# Designing a minibinder for a nematode dehydrogenase domain

The starting design is a 94-residue helical minibinder that lays its third helix across a largely nonpolar surface of its target, the D-isomer specific 2-hydroxyacid dehydrogenase catalytic domain protein from Rhabditida. Nothing here is measured: structures and outcomes alike are computed.

Target: MMRIFATSSVHRLFTSSGNYDLTMKIGKVLIADDIEKECVDLLHSNGIEVTVKTRQSKDELKVSLADHDAVIVRSATKITSELIGAGAAGRLKLIGRAGTGVDNIDVEAATANRVLVMNTPR

Starting design: SSLEEIREEFEELLEEAFKDQDKLSLEDAFELIKALIEGIAEEAGISKSIVPEMIPIVFFILFSNADEDGDYEYTKEQLQNFADQLEEFVESNQ

Folding the sequences together gives this model.
Amino acid sequence: MMRIFATSSVHRLFTSSGNYDLTMKIGKVLIADDIEKECVDLLHSNGIEVTVKTRQSKDELKVSLADHDAVIVRSATKITSELIGAGAAGRLKLIGRAGTGVDNIDVEAATANRVLVMNTPR
Amino acid sequence: SSLEEIREEFEELLEEAFKDQDKLSLEDAFELIKALIEGIAEEAGISKSIVPEMIPIVFFILFSNADEDGDYEYTKEQLQNFADQLEEFVESNQ
């Protein structure tokens, strides 16, 4: 008898309406914190353009966030309301945290700017 | 071992999900793929591994493939191929 694994309550998608915009397209991803090279390769093998820029200054991060459809962070990069505003004024539509929780991301600011936030299950 | 059992359970879930339809929505596809990854990680004992990084990546990949279908919908074969890719990825990173 096989167990079916249920969706974790800690794995969330954040939108202003509880639904994401189905017309949203992700073609270019920023990796702002160190993740395994194999995970970067997985994105590449699926036709996604990837930029790896870690330990960016606030001013550098504003520019790079505006130039990508989505960003992956861990805990080291703090995604403030100022950064979200800059990103959303450009191309930014999605923030993914490779980890549990979203305490380094201003979810209210993301919602106000129609930027989706997701994280990894606990 | 139990990894074969996890894949067999995933195939059963696919058969049930596609019983009365030819395509699944992005949300339904993501939930099935997420369940597969979590099952593999639990069974393989990968607690500190690459899996937390994979979840947002899988979601991004599903969004990027929407162009192919035009409607953010996925066939059983597409999900089986993606499952194959993810299993190979996890196994190569043991």

The binder's Phe59, Phe60 and Phe63 cover target side chains including Ile26, Ile72, Leu94 and Met118. Its Glu53 pairs with target Arg74, and its fourth helix leans on the target helix bearing Glu38 and Leu42. Each mutant is made from, and compared with, the best design so far, called the template.

## Along the third helix

What does P56A+I57V+D67M do to binding? It is predicted to become stronger, and this mutant becomes the template. In a shifted pose, binder Ala56 touches target Ala98 and Thr120, while Val57 keeps most of isoleucine's contacts. Binder Met67, replacing an idle aspartate, packs against target Met24 and Ile26 and forms a backbone hydrogen bond with Met24. That contact and the removal of a helix-straining proline may both help.

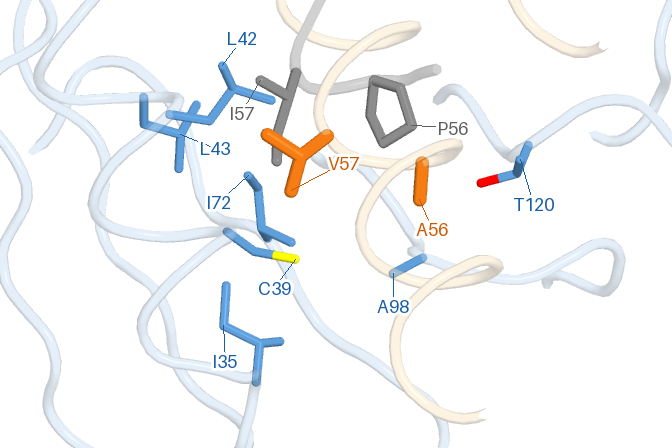
I57V and P56A near target Cys39, Leu42, Ala98 and Thr120, with old side chains gray, new ones orange and target residues blue. Here and below, any dashes link polar atoms that lie close in one sampled model; the text follows the consensus of the predictions, so the two can differ.

Would A56H+S64F+M67W leave binding unaffected? No, it is expected to drop. The binder docks differently: its His56 leaves target Ala98, Phe64 finds no steady partner, and Trp67 loses target Ile26. Together, these larger side chains may not fit.

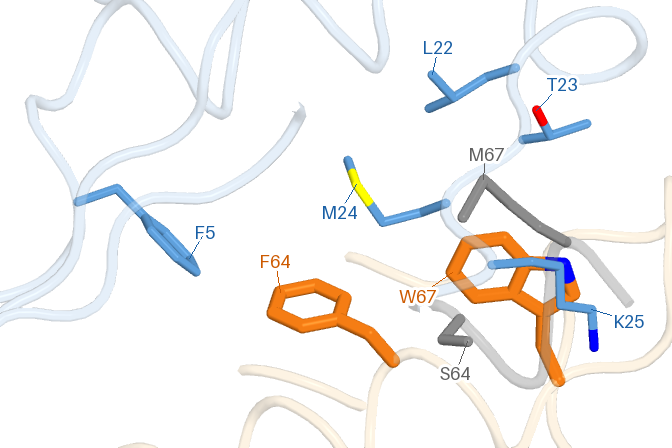
M67W and S64F near target Met24 and Lys25, with the old binder laid onto the new pose.

How does F59A+E68D compare with the template? It is predicted to do far worse, with no reliable binding arrangement. In the template, binder Phe59 rests on target Met118, Thr120 and Pro121, and Glu68 forms a salt bridge with target Lys25. Both replacements shorten a contacting side chain, so either could be responsible.

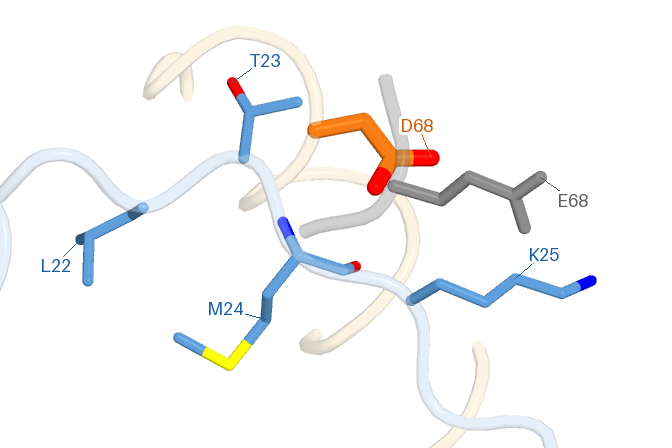
E68D near target Met24 and Lys25, with the mutant laid onto the template's pose.

Does E27S+A56L+F59E bind less or more avidly than the template? Much less avidly, by prediction. Binder Ser27 loses the hydrogen bond to target His11, Leu56 reaches toward target Ile72 and Gly96, and Glu59 keeps only target Met118. Leucine's extra contacts come with a displaced pose, and a charge probably suits this nonpolar patch poorly.

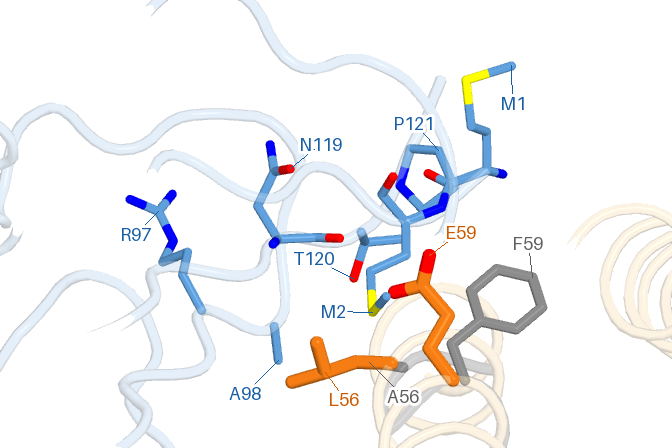
A56L and F59E near target Arg97, Ala98, Thr120 and Pro121.

Is L26Q+F63E a gain or a loss? Seemingly a large loss in modelled binding. Binder position 26 has no steady contact either way. Binder Phe63, however, lies against target Val10, Phe14, Leu94 and Met118, of which glutamate retains only Met118 as the pose shifts. Trading a ring for a charge is the likelier cause.

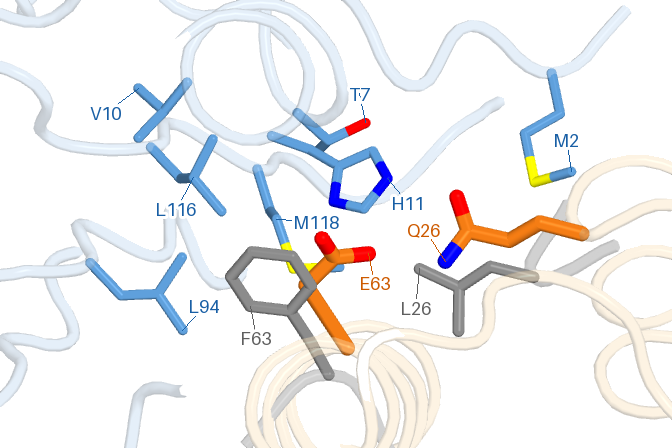
F63E and L26Q, with target Val10, Leu94, Leu116 and Met118.

## The polar rim and the flanking helices

What consequence does L13F+E53Q have? Predicted binding strengthens, and both replacements enter the template. Binder Gln53 gives up the salt bridge with target Arg74 but keeps its hydrogen bond to the backbone of target Glu36, now without a like charge beside that residue. Binder Phe13 makes no steady target contact, though it could act through the binder's own packing.

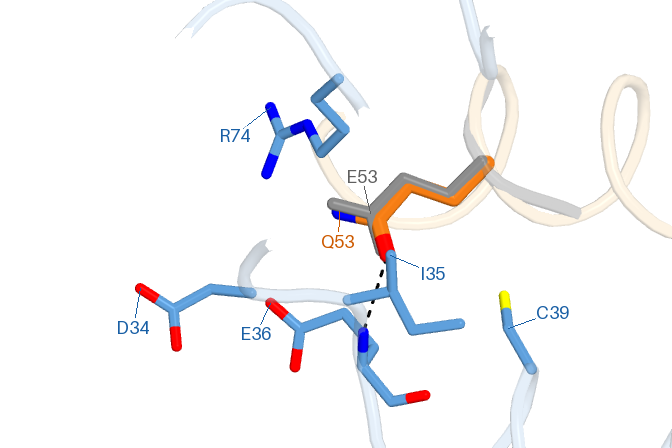
E53Q near target Ile35, Glu36 and Arg74.

Is binding indifferent to F63M+L86Y? No, it falls sharply in the model. The pose moves, and binder Met63 touches target Ile26 in place of Leu94, Leu116 and Met118. Binder Tyr86 stays on target Leu42, as leucine does. Being nonpolar may not suffice at position 63, although the tyrosine could share the blame.

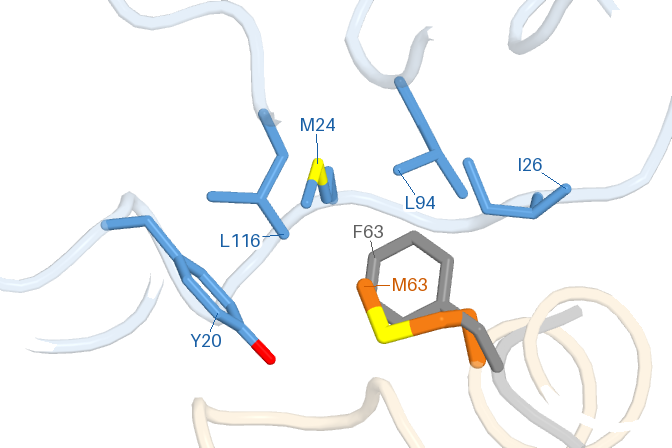
F63M near target Ile26, Leu94 and Leu116, with the old binder laid onto the new pose.

How does Q85K+F89V measure up? It is predicted to outperform the template and takes its place. Binder Lys85 exchanges a hydrogen bond with target Asn46 for packing against Ser45, and Val89 keeps the ring's contacts with target Glu38, Asp41 and Leu42. Binder Ile50 and Met54 now reach target Glu38, perhaps because the smaller valine lets the helices settle.

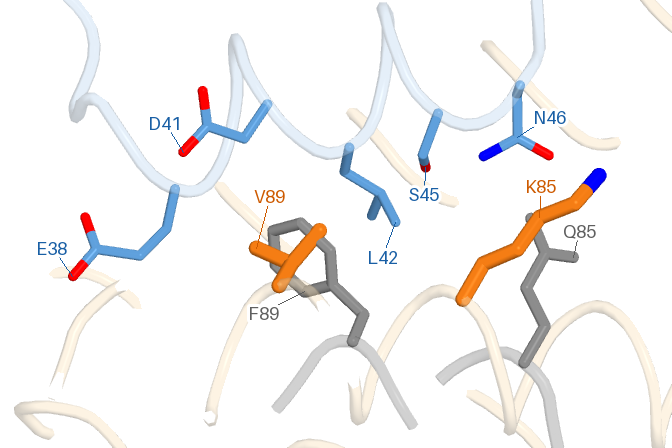
F89V and Q85K near target Glu38, Asp41, Leu42, Ser45 and Asn46.

Does F30Q+S49D hold the target more loosely or more tightly? Far more loosely, the model suggests. Binder Gln30 loses the ring's contact with target Pro121, and binder Phe59 slips off target Met118 as the pose shifts. Binder position 49 has no steady contact before or after. Proline packs well against aromatic rings, which may explain the cost.

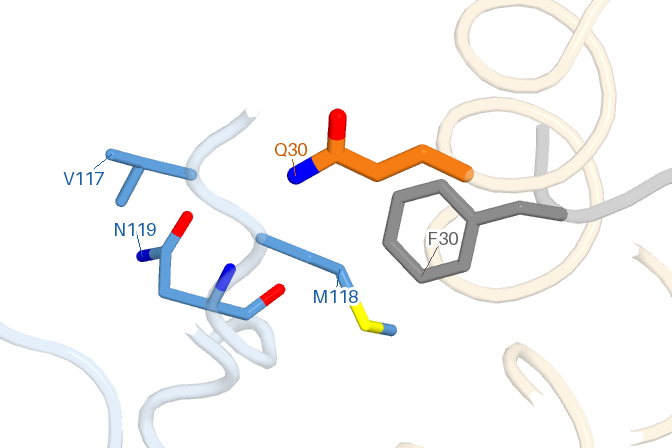
F30Q near target Val117, Met118 and Asn119, with the old binder laid onto the new pose.

## The central nonpolar patch and its borders

Does E27V+A56T help or hurt? It appears to hurt predicted binding badly. Binder Val27 loses contact with target Met2. Binder Thr56 gains a hydrogen bond to the backbone of target Arg97, but the pose shifts and binder Phe30 and Phe59 both leave target Pro121. As with histidine and leucine, position 56 may lack room.

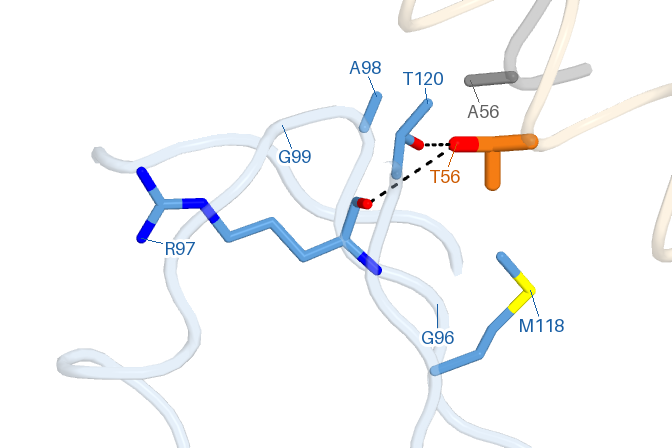
A56T near target Gly96, Arg97, Ala98 and Thr120.

What follows from F59V+I61V? Computed binding becomes much weaker. Binder Val59 trades target Met2, Met118 and Pro121 for Phe14. In the shifted pose, binder Val61 moves from target Leu42 and Asn46 toward Ile26, Val29 and Ile48, keeping Leu43. Once more, a large loss accompanies removal of the ring at 59.

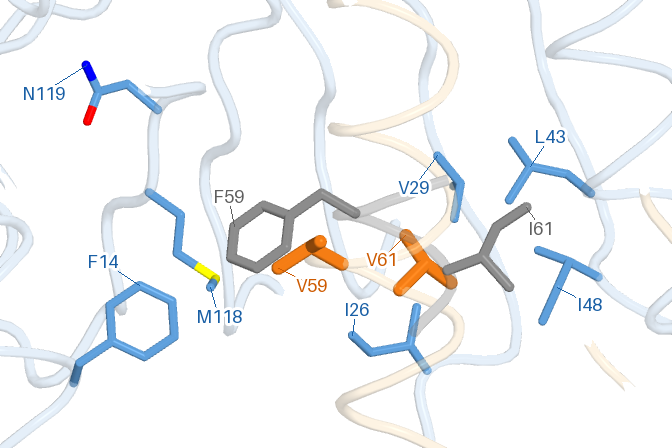
I61V and F59V near target Phe14, Ile26, Leu43 and Met118.

Would S64N+F82Y leave binding as it is? Yes, it is predicted to be essentially unaffected, and the template stays. Binder Asn64 packs against target Ile26 and hydrogen-bonds to its backbone, while Tyr82 only grazes target Asn46. Lost contacts, including binder Met67's with target Ile26, may cancel the gain.

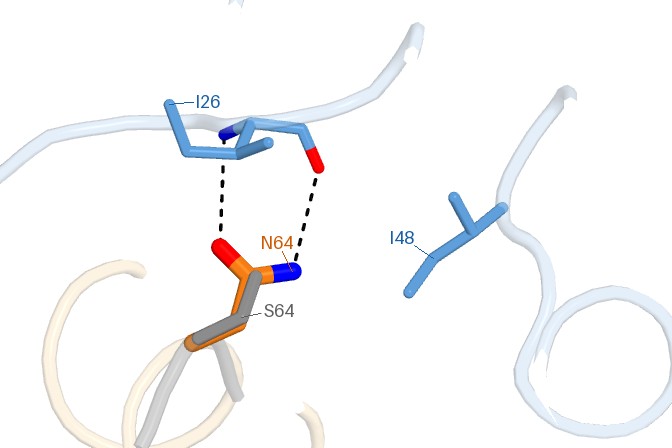
S64N near target Ile26 and Ile48.

How does F60L+E68H+F82Y fare against the template? It is expected to underperform. Binder Phe60 fills a pocket of target Val29, Leu43, Ala70, Ile72, Leu94 and Met118, where leucine reaches only Ile72 and Met118. Binder His68 loses the backbone bond to target Met24, and Tyr82 remains marginal. An underfilled pocket is a plausible cause.

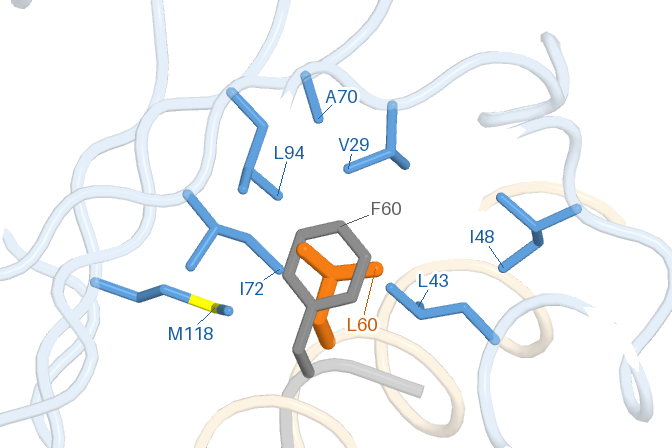
F60L among target Val29, Leu43, Ala70, Ile72, Leu94 and Met118.

Is I61F+G70E+Y72N a weaker or a stronger binder? Much weaker, by prediction, and no dependable pose emerges. In the template, binder Ile61 fits against target Leu42, Leu43 and Asn46, while loop residue Tyr72 hydrogen-bonds to the backbone of target Leu22, which binder Gly70 brushes. Crowding at 61 or a disturbed loop could be responsible, but the contacts cannot say.

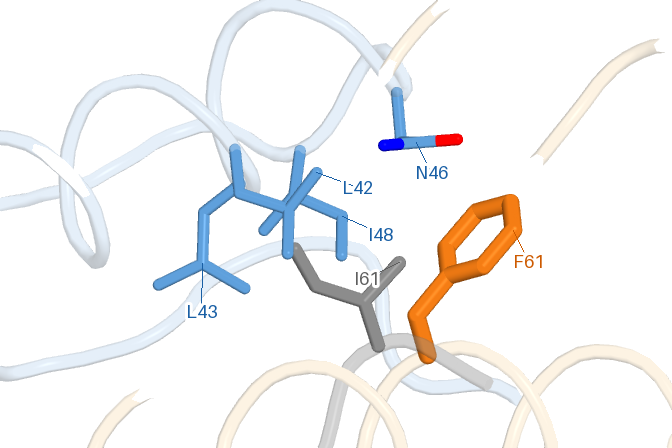
I61F near target Leu42, Leu43, Asn46 and Ile48.

Does F59E+F60M+Y72W gain or lose ground? It seemingly loses in predicted binding. Binder Glu59 again keeps only target Met118, and Met60 covers just part of the pocket, at target Ala70, Ile72 and Leu94. Binder Trp72 swaps the bond to target Leu22 for packing on Phe14, which apparently does not make up for the two missing rings.

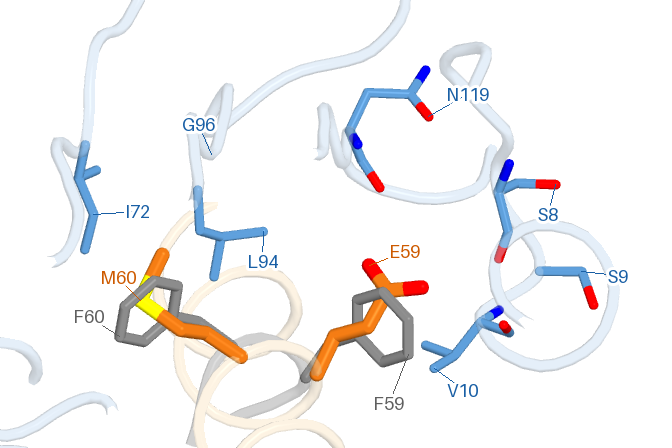
F60M and F59E, with target Val10, Ile72, Leu94 and Gly96.

What effect does S64V+E68D+E87L have? Modelled binding becomes stronger, and this mutant is the new template. Binder Val64 packs against target Ile26, which serine hardly reaches, a sensible match of nonpolar side chains. Binder Leu87 makes no steady contact. Binder Asp68 lets go of target Lys25 but keeps the backbone bond to Met24, and its presence here suggests that F59A drives the loss in F59A+E68D.

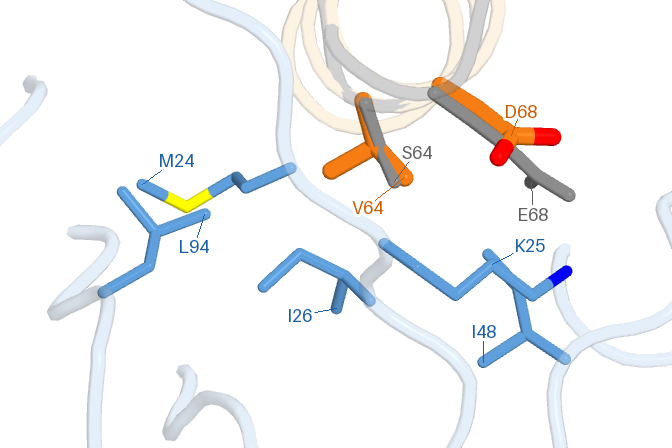
E68D and S64V near target Met24, Lys25 and Ile26.

Would F30L+F60Y make no difference? On the contrary, predicted binding drops steeply. Binder Leu30 still touches target Pro121, but the pose shifts and binder Tyr60 retains only target Ile72 and Leu94. A hydroxyl is probably unwelcome in this nonpolar pocket, though losing the ring at 30 may also matter.

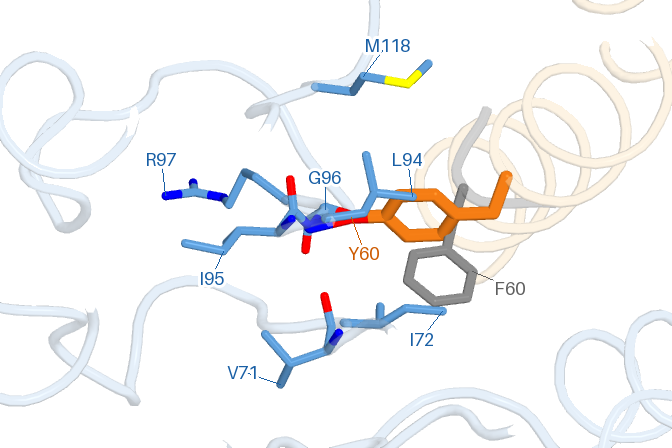
F60Y near target Ile72, Leu94 and Met118, with the old binder laid onto the new pose.

## Around the target's Glu36 and Leu42

How does F30Y+Q53E stand against the template? It probably matches it in predicted binding and is not carried forward. Binder Tyr30 keeps a ring on target Pro121 and adds a hydrogen bond to its backbone. Binder Glu53 restores both the salt bridge with target Arg74 and the like charge beside target Glu36, effects that may offset each other.

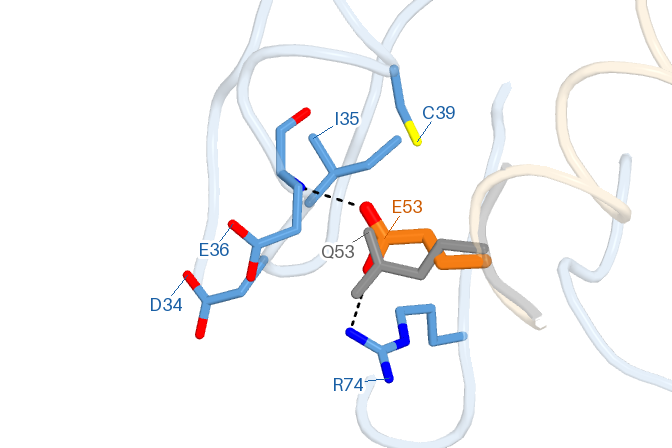
Q53E near target Ile35, Glu36, Cys39 and Arg74.

Does V57T+I61V+F82E bind less or more avidly? About equally, in the model, so the template stands. Binder Thr57 keeps target Cys39 and Leu43 and adds Leu42, Val61 retains only target Asn46, and Glu82 scarcely reaches it. New hydrogen bonds from binder Asn65 and Lys85 to target Asn46 may compensate. Tolerance of valine at 61 points to F59V as the main liability in F59V+I61V.

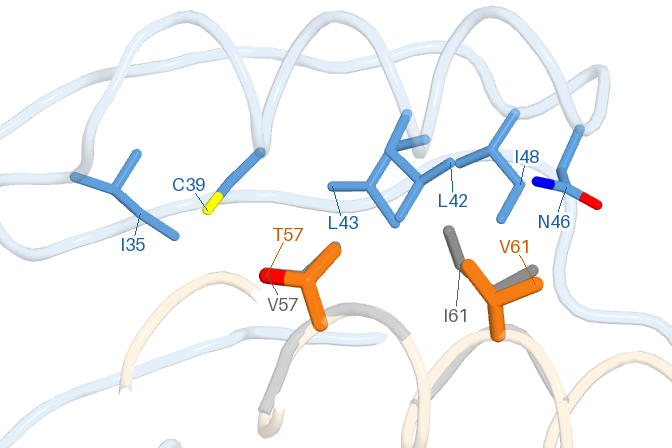
V57T and I61V near target Cys39, Leu42, Leu43 and Asn46.

## What the target wants

The best design is L13F+E53Q+P56A+I57V+S64V+D67M+E68D+Q85K+E87L+F89V, predicted to bind far better than the start through a confidently modelled interface.

Final design: SSLEEIREEFEEFLEEAFKDQDKLSLEDAFELIKALIEGIAEEAGISKSIVPQMIAVVFFILFVNAMDDGDYEYTKEQLQNFADKLLEVVESNQ

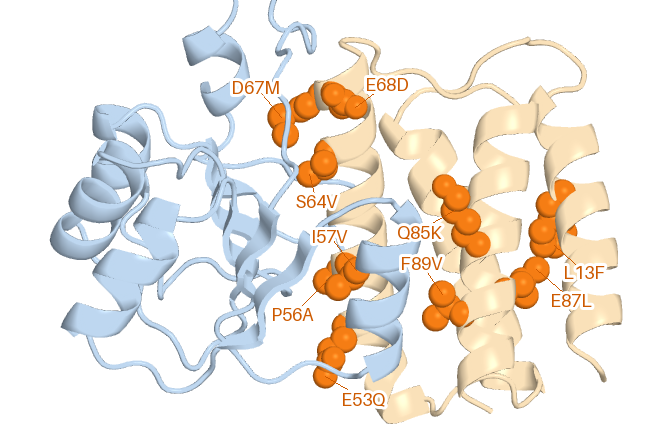
The final complex, with the target pale blue, the binder pale orange and side chains that differ from the start as orange spheres.

Because replacements come in groups, these preferences are inferences. The predictions favor phenylalanine at binder positions 59, 60 and 63, covering the target's nonpolar surface from Val29 and Ile72 to Met118 and Pro121. They also favor an aromatic ring at binder position 30, against target Pro121, and a small alanine at 56, beside target Ala98.

Around this core, modest side chains suit the binder: valine or threonine at 57, isoleucine or valine at 61, valine at 64 against target Ile26, and valine at 89 against target Leu42. Binder Met67 and Asp68 hold the backbone of target Met24, while glutamine or glutamate at 53 can bond to that of target Glu36.

The predictions argue against shrinking the central rings, adding a charge or hydroxyl there, or crowding binder positions 56, 61 and 64. An added hydrogen bond appears to be worth little when it costs nonpolar packing.